# Reading a nanobody interface on a thiol-disulfide isomerase

How can a binder grip a surface that offers no single kind of chemistry? The target is a thiol-disulfide isomerase or thioredoxin from Alteromonadaceae, or possibly one domain of it. The site mixes an acidic side chain, glutamines, exposed backbone and rings. A binder has to cover the nonpolar parts while replacing the hydrogen bonds that polar groups lose when water leaves.

Target sequence: MRHFSRITRKLCLPVLIVTTLLTQGVMAKQPAPDLLLTTATGQHKLSDYQGQVVYLDFWASWCKPCQRSFPWMNAMQQKYAGRGFTVVAINVDTDRKLADQFLAMLPATFPVAFDPEGTAPALYKVPGMPTSYLIDHTGQLRLAHQGFHIQKQNQYEQEIVTLLEEMESSQ

Starting nanobody (VHH): EVQLVESGGGLVQPGGSLRLSCVGSGRSFSDYTMGWYRQAPGQEPEFLARIFRPGFTVYADSVKGRFTISRDLAKSTVYLQMDYLKPEDTAVYYCNALDARELRRAWGQGTQVTVSS

Structure prediction before any mutation:
């Protein structure tokens, strides 16, 4: 005679606590890909700015938020150039006349390079315009921004200041 | 290490002009980002101008349109042309070199500029 005991086994699975670290939009340090920069006056490399904190900005004449970022980038250039900061702006217009019209309305006080072939945004895997990168004084990518949000201007400036302070501490 | 020597300072009347020179020795001058700063007594140093390795130039708003940075790589010399000088331009002027590869700075000893009637 077999007695059937009616006990439903509750499956006690060990709770595996998987702690996922959410990356907070801060890039792991990696070398910024070097770029050939074709400017109105000649060619040079992005690596020629090593020793400066670099705000690398990808823009186009059809980019409405770029009309807001340019005055801010000029202000940051003016405010922090003495501490070893520079903007480097990469234009991606295929028609140079459109870029020139934009710059006539919103002059840059910083280096502007022209990349109608789109080599630089492809190398950086730029998802849209504007996209910006902060590169520290050793040439490492530190931060990336997609878009330009007016409410975040203080945050953007503080990120520049943090890298400048880091450079000053290392010198 | 590059060594830097400034010259060309002096006494000048308001509205006058001076050209400062900064001569470097050592490694090739083309390997450096060069800058000009000034310091008046009791004030923090003020950035004036920079010329990057590729030749791009940046100016402080206080001197834009009056001061011009330039260089002669063959002479290992960077210049500051100062026009329309004002009494508030009175300071000790320093040049600075940054070796972008080694991330090291060098400073000159400075040259006095006095703008007075």
């Amino acid at each position: 005679m077999r007695h059937f005991s009616r006990i439903t086994r509750k499956l006690c699975l060990p709770v595996l606590i998987v702690t996922t670290l959410l990356t907070q939009g801060v890039m792991a340090k990696q070398p910024a890909p070097d770029l050939l920069l074709t400017t109105a006056t000649g060619q040079h490399k992005l690596s020629d700015y090593q020793g400066q904190v670099v705000y690398l900005d990808f823009w186009a004449s059809w980019c409405k938020p770029c009309q807001r970022s340019f005055p801010w980038m000029n202000a940051m250039q003016q405010k922090y150039a003495g501490r070893g900061f520079t903007v480097v702006a990469i234009n991606v217009d295929t028609d140079r006349k459109l870029a020139d019209q934009f710059l006539a309305m919103l002059p840059a006080t910083f280096p502007v390079a022209f990349d109608p072939e789109g080599t630089a945004p492809a190398l950086y895997k730029v998802p849209g315009m504007p996209t910006s990168y902060l590169i520290d004084h050793t040439g490492q990518l530190r931060l990336a921004h997609q878009g330009f949000h007016i409410q975040k201007q203080n945050q953007y400036e503080q990120e520049i200041v943090t890298l400048l302070e880091e450079m000053e501490s290392s010198q | 290490e590059v060594q830097l020597v400034e010259s060309g300072g002096g006494l000048v009347q308001p509205g006058g002009s001076l050209r400062l020179s900064c001569v470097g020795s050592g490694r090739s001058f083309s390997d450096y980002t060069m800058g000009w700063y000034r310091q008046a007594p009791g004030q923090e140093p003020e950035f004036l101008a920079r010329i990057f390795r590729p030749g791009f130039t940046v100016y402080a708003d206080s001197v834009k349109g009056r001061f011009t940075i330039s260089r002669d790589l063959a002479k290992s010399t960077v210049y500051l042309q100062m026009d329309y000088l004002k009494p508030e331009d009175t300071a000790v002027y320093y040049c600075n070199a940054l070796d972008a590869r080694e991330l090291r700075r060098a400073w000159g000893q400075g040259t006095q500029v006095t703008v007075s009637s």

Residues are numbered sequentially along each chain, rather than by an antibody scheme. All structures and effects here are computed predictions, with no binding measurements behind them. Each variant is built on the best design so far and compared with it, and every change is in the binder.

## The CDR2 loop near target His44 and Asp48

Binder Pro54, in CDR2, rests against target His44 and Asp48. What does P54L do?

Prediction: The variant is predicted to bind worse, so the starting design stays. No reliable bound arrangement emerges. Leucine may be too bulky here, or poorly suited to lying beside a carboxylate.

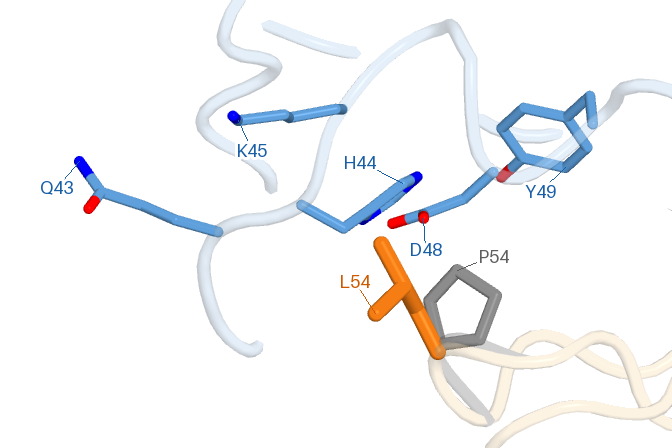
P54L is laid onto the earlier design's pose near target His44 and Asp48, with the old side chain gray, the new one orange and target residues blue. Only one of the repeated predictions is pictured each time, with dashes for its possible hydrogen bonds; the text counts only contacts that most of the models share.

Binder Phe52, also in CDR2, touches target Tyr49, Gln52 and Thr86. What happens when F52L is combined with P54S, which replaces the proline against target His44 and Asp48?

Prediction: The pair is predicted to improve binding, and both changes are carried forward. Leu52 lies against target Asp48 and Tyr49, and Ser54 hydrogen-bonds to Asp48. The binder shifts, so that its Arg50 gains a hydrogen bond to target Gln52 and its Phe56 trades target Phe110 for Thr39. Binder Tyr37 loses its hydrogen bond to the target Gly82 backbone. A hydroxyl suits a carboxylate, but neither change can be credited alone.

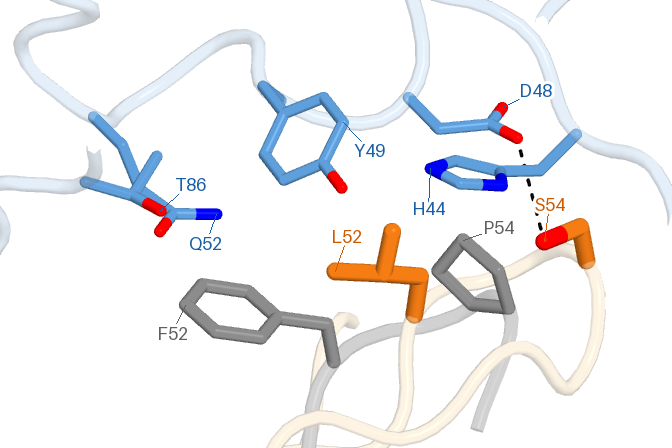
F52L and P54S are shown with target His44, Asp48, Tyr49, Gln52 and Thr86.

## CDR2 and CDR3 along target Asp48 to Gln52

Binder Leu98, in CDR3, sits against target Gly51. How does L98F fare?

Prediction: It is predicted to impair binding and is dropped. Phe98 reaches target Gln50 as well as Gly51, but binder Leu103 loses its own contact with Gln50. The ring may simply displace a useful neighbor.

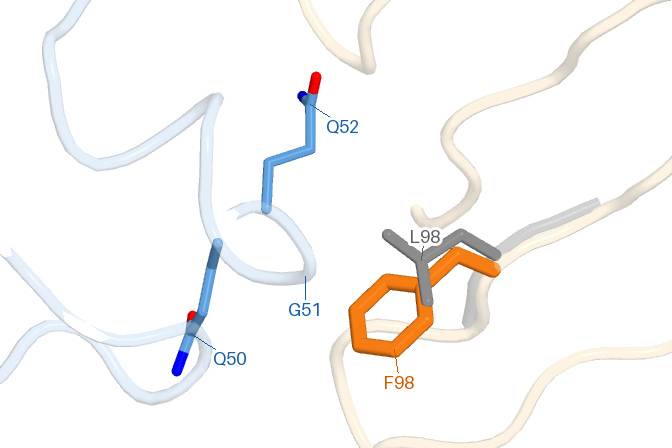
L98F is shown beside target Gln50, Gly51 and Gln52.

Binder Ser54 hydrogen-bonds to target Asp48, while Arg105 in CDR3 touches target Gln171. What follows from S54I with R105G?

Prediction: The combination is predicted to be severely damaging, and it is not kept. The complex cannot be modelled with confidence. Isoleucine has no hydroxyl to offer the aspartate and glycine removes a whole side chain, so either could be responsible.

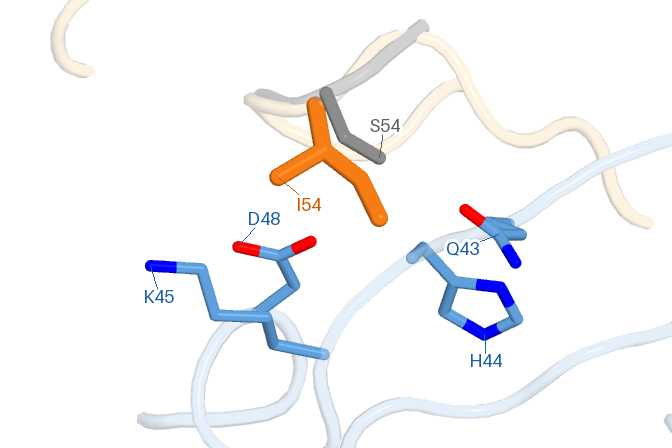
S54I is laid onto the earlier design's pose near target Gln43, His44, Lys45 and Asp48.

Binder Arg50, in CDR2, lies against target Gln52 and hydrogen-bonds both to it and to the backbone of target Ala81. What is the effect of R50F?

Prediction: This variant is predicted to bind worse, and arginine stays. Phe50 touches target Tyr49 and Gln52 but makes neither hydrogen bond. The ring seems to fill some of the space without replacing arginine's polar role.

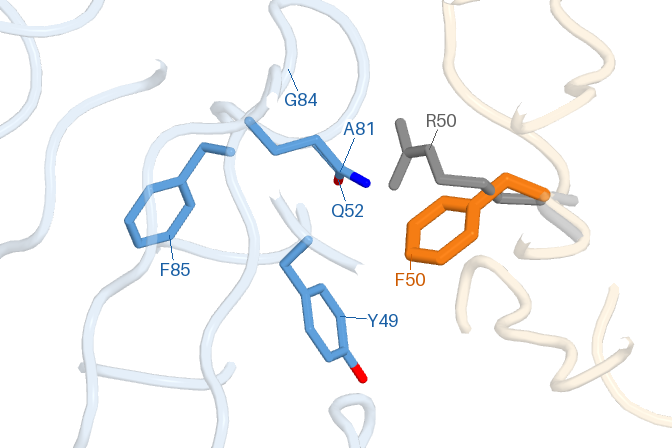
R50F is shown with target Tyr49, Gln52 and Ala81.

Binder Leu52 contacts target Asp48 and Tyr49. How does L52V compare?

Prediction: Valine is predicted to impair binding greatly, so leucine remains. The variant has no dependable docked position. Valine is shorter and branches next to the backbone, so it may fall short of the tyrosine that both leucine and phenylalanine reach.

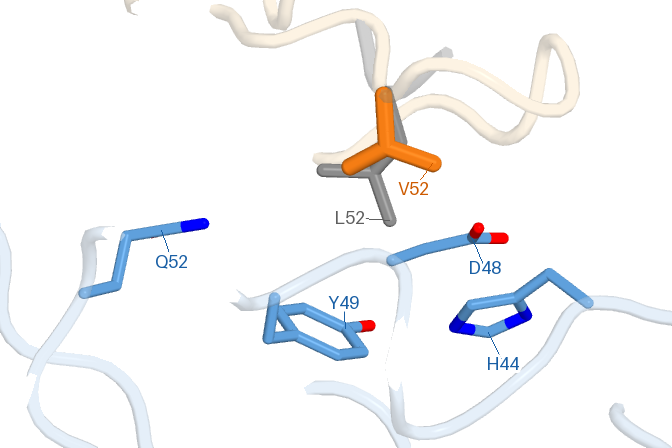
L52V is shown near target His44, Asp48, Tyr49 and Gln52.

What does L98Q do to the CDR3 leucine that covers target Gly51?

Prediction: The variant is predicted to bind far worse and is set aside, with its placement on the target uncertain. Glycine exposes a patch of backbone that a nonpolar side chain can cover closely. An amide there may give up water without finding a partner in return.

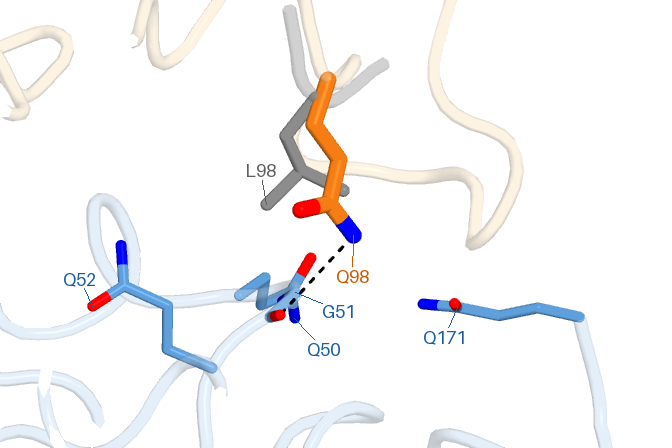
L98Q is shown near target Gln50, Gly51, Gln52 and Gln171.

Binder Arg53, in CDR2, forms a salt bridge with target Asp48, and binder Arg105 touches target Gln171. What comes of R53Y with R105H?

Prediction: Together they are predicted to be highly damaging, and both arginines are retained. No convincing complex is found. Tyrosine cannot form a salt bridge, which is a plausible cause, but the histidine may contribute too.

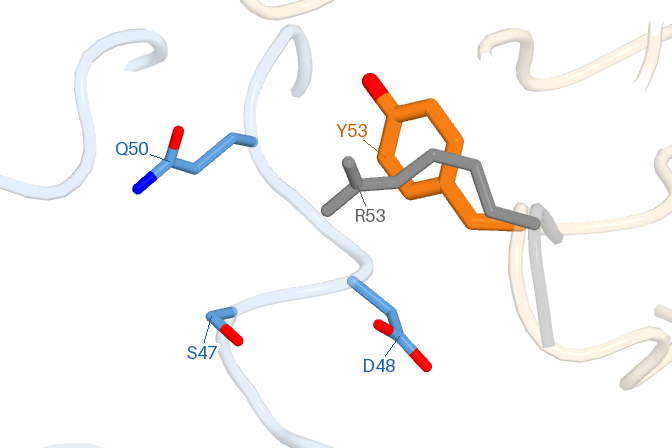
R53Y is shown near target Ser47, Asp48 and Gln50.

## CDR1 and the base of CDR2

Binder Ser28, in CDR1, makes no consistent contact with the target. What about S28T?

Prediction: The change is predicted to be tolerated, with essentially no effect, and serine stays. Thr28 also has no lasting partner on the target, so its extra methyl group probably has nothing to act on.

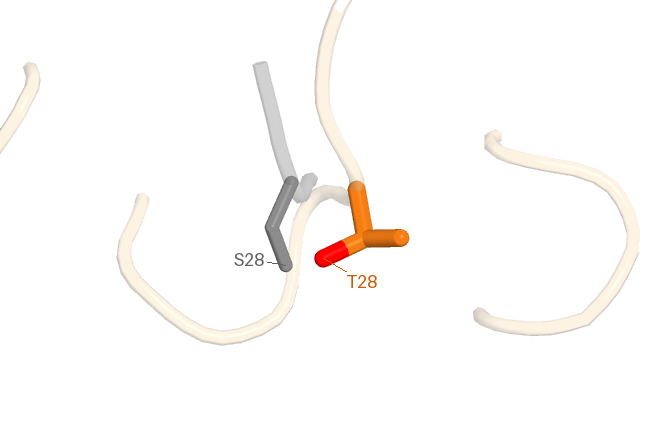
S28T is shown with no target residue close enough to be drawn.

Binder Arg50 links target Gln52 and the Ala81 backbone. What does R50A bring?

Prediction: Alanine is predicted to bind much worse, and it is discarded. The binder no longer settles reliably on the site. A methyl group offers neither hydrogen bonds nor the bulk of phenylalanine, which may explain the larger loss.

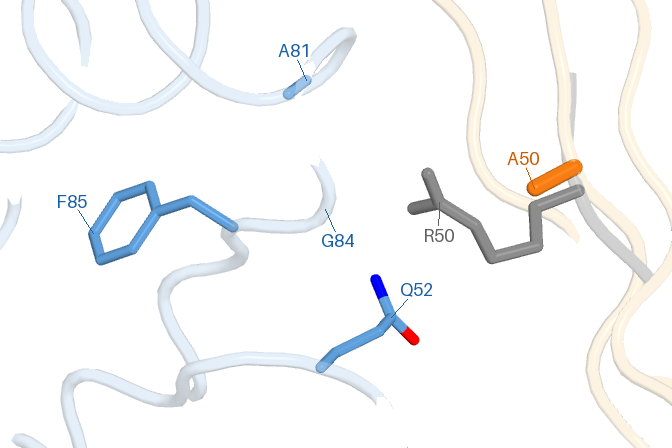
R50A is shown near target Gln52, Ala81, Gly84 and Phe85.

And R50P, at the same arginine between target Gln52 and Ala81?

Prediction: A large impairment of binding is predicted, so Arg50 stays. The bound arrangement is again uncertain. Proline lacks arginine's reach and donors, and it may also distort the strand leading into CDR2.

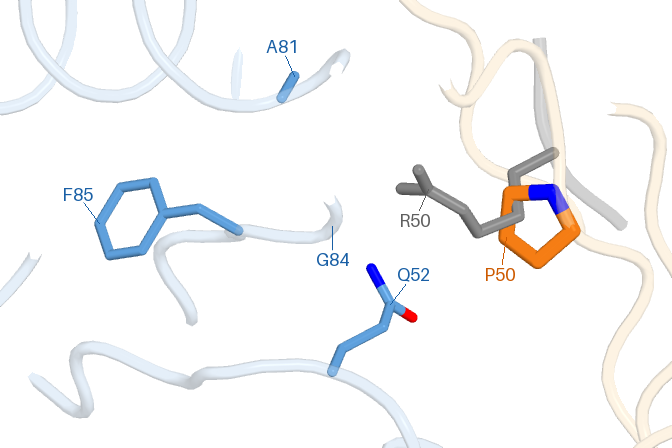
R50P is shown near target Gln52, Ala81, Gly84 and Phe85.

What happens when R50I, at that hydrogen-bonding arginine, accompanies L98S, at the leucine on target Gly51?

Prediction: The variant is predicted to bind far worse, and neither change is adopted. It yields no trustworthy complex. One change removes hydrogen-bond donors and the other removes nonpolar cover, and their shares of the loss cannot be separated.

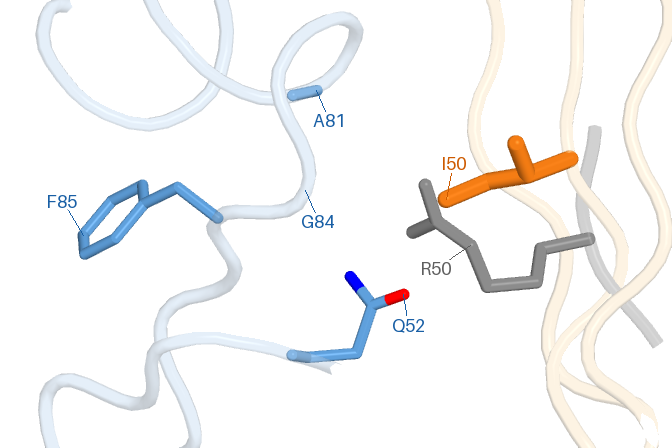
R50I is shown near target Gln52, Ala81, Gly84 and Phe85.

## The patches around target Pro111 and Gln50

Binder Val58, in CDR2, touches target Pro111. What does V58I do?

Prediction: It is predicted to be strongly advantageous, and this variant becomes the best design so far. Ile58 keeps the contact with Pro111 and also reaches target Tyr49. One extra carbon probably fills space between the two rings while preserving valine's branched shape.

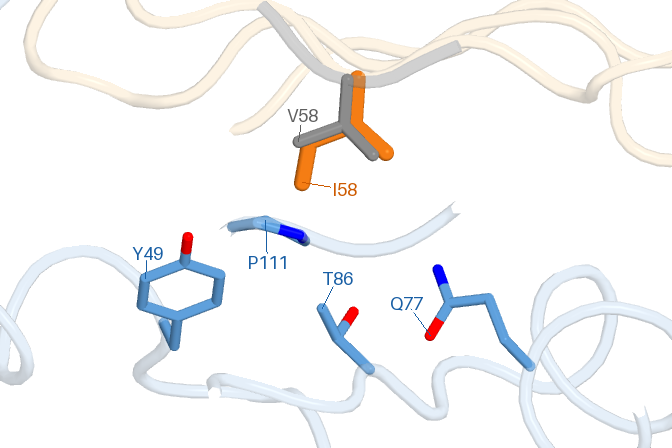
V58I is shown with target Tyr49, Gln77, Thr86 and Pro111.

Binder Leu98 still rests on target Gly51. How does L98Y turn out?

Prediction: Tyrosine is predicted to be very damaging and is not kept. Tyr98 touches target Gln50 and Gly51, and binder Ala100 gains contact with Gln50. However, binder Leu103 loses both target Gln50 and Thr138. As with phenylalanine, a ring appears to disturb how the rest of CDR3 sits.

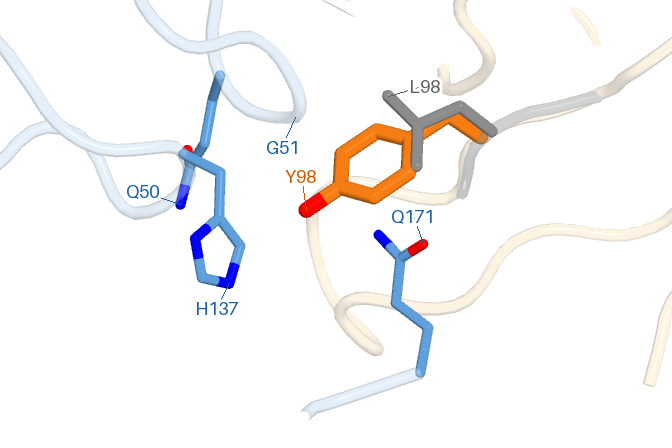
L98Y is shown with target Gln50, Gly51, His137 and Gln171.

Binder Phe56, in CDR2, lies against target Thr39, His44 and Pro111, while binder Arg50 bonds to target Gln52 and Ala81. What results from R50L with F56Y?

Prediction: The pair is predicted to impair binding and is dropped. Tyr56 keeps the same partners, whereas Leu50 only grazes target Gln52 and makes no hydrogen bonds. That points toward position 50, although the added hydroxyl at 56 is not tested alone.

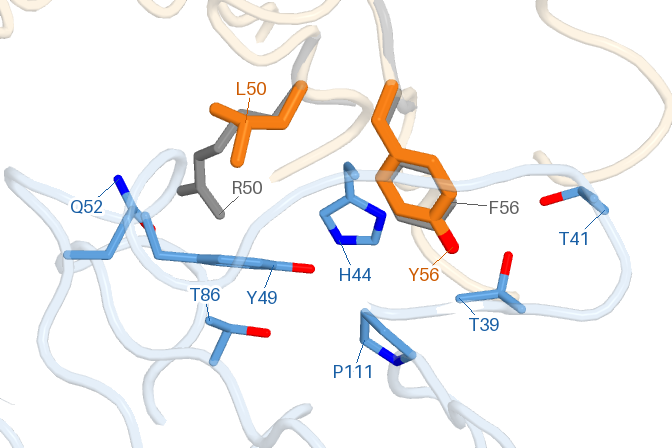
F56Y and R50L are shown with target Thr39, His44, Tyr49, Gln52 and Pro111.

Binder Ser54 bonds to target Asp48, and binder Ile58 spans target Tyr49 and Pro111. What do S54G and I58V do together?

Prediction: This variant is predicted to bind worse, so serine and isoleucine remain. Gly54 hardly meets target Asp48, and Val58 only brushes target Gln77 and Pro111, though binder Arg53 now lies against Asp48. Undoing V58I could account for the loss, leaving glycine's effect unclear.

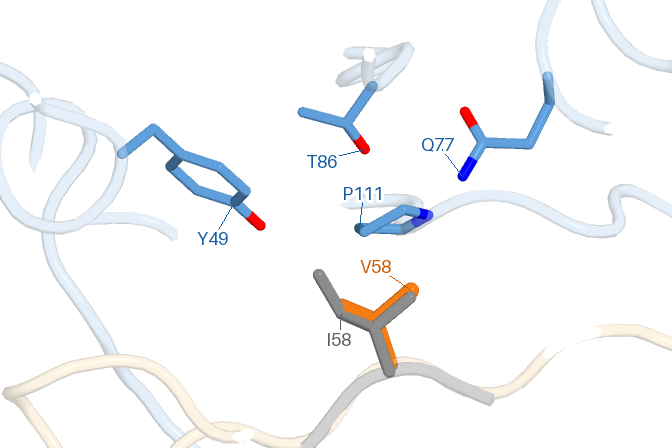
I58V is shown with target Tyr49, Gln77, Thr86 and Pro111.

What is the effect of F56W on the binder ring that meets target Thr39, His44 and Pro111?

Prediction: Tryptophan is predicted to impair binding severely, and Phe56 stays. Trp56 touches the same target residues, but binder Ile58 loses Pro111. The larger ring may push its neighbor off the proline they share.

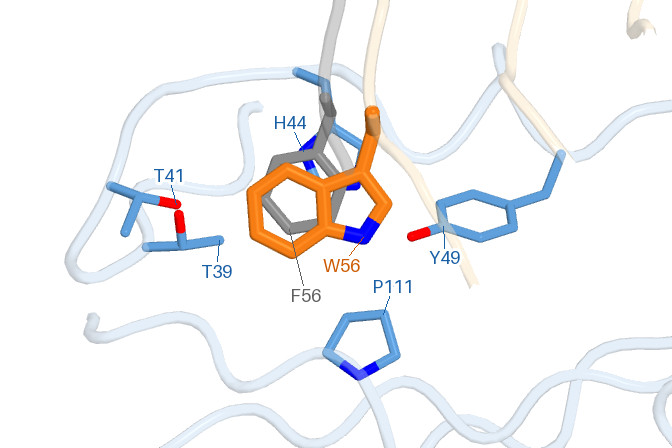
F56W is shown with target Thr39, Thr41, His44, Tyr49 and Pro111.

Binder Ala100, in CDR3, makes only glancing contact with target Gln50. What does A100V do?

Prediction: The change is predicted to improve binding and is carried forward. Val100 still only skims Gln50. Elsewhere, binder Arg53 settles against target Asp48, binder Leu52 loses that residue, and binder Arg50 loses its contact and hydrogen bond with target Gln52. These contacts do not clearly explain the gain.

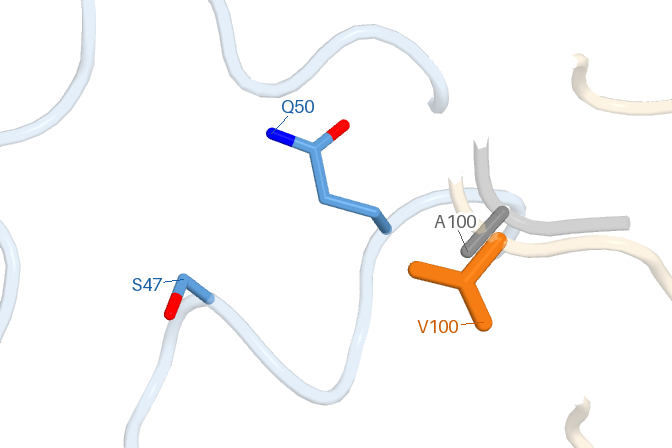
A100V is shown near target Ser47 and Gln50.

## The whole interface

The best design overall carries F52L, P54S, V58I and A100V. It is predicted to bind far better than the starting design, and its interface is modelled with confidence.

Final nanobody: EVQLVESGGGLVQPGGSLRLSCVGSGRSFSDYTMGWYRQAPGQEPEFLARILRSGFTIYADSVKGRFTISRDLAKSTVYLQMDYLKPEDTAVYYCNALDVRELRRAWGQGTQVTVSS

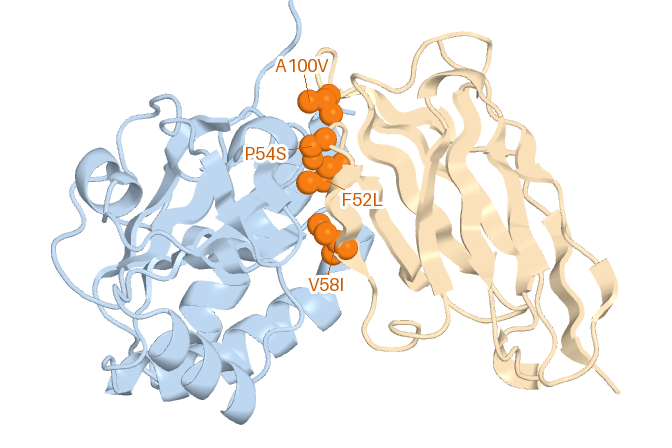
The final complex is shown with the target pale blue, the binder pale orange and the side chains that differ from the start as orange spheres.

The predictions favor long, positively charged donors at binder positions 50 and 53. Arg50 hydrogen-bonds to the target Ala81 backbone, and this looks more important than its bond to Gln52, which the final design lacks. Arg53 forms a salt bridge with target Asp48 and bonds to the Ser47 backbone, though it is never changed alone. Nearby, position 54 seems to suit a small residue such as serine, but its hydrogen bond to Asp48 is not among the final design's main contacts.

Around these polar links, the predictions favor closely sized nonpolar side chains. Binder Leu52 covers target Tyr49, Phe56 meets Thr39, His44 and Pro111, and Ile58 shares Pro111. In CDR3, Leu98 covers target Gly51 and Leu103 touches Thr138, while valine is preferred to alanine at 100 for unclear reasons. The binder's framework contributes too, although it is never varied: Phe47 lies on target Ala81 and Gly82, and Tyr37 again bonds to the Gly82 backbone.

The predictions argue against replacing binder Arg50 with a nonpolar residue, shortening position 52 or 58 to valine, placing a bulky aliphatic group at 54 or tryptophan at 56, and making 98 aromatic or polar. On this surface, a side chain that fits beside its neighbors tends to fare better than one that reaches further at their expense.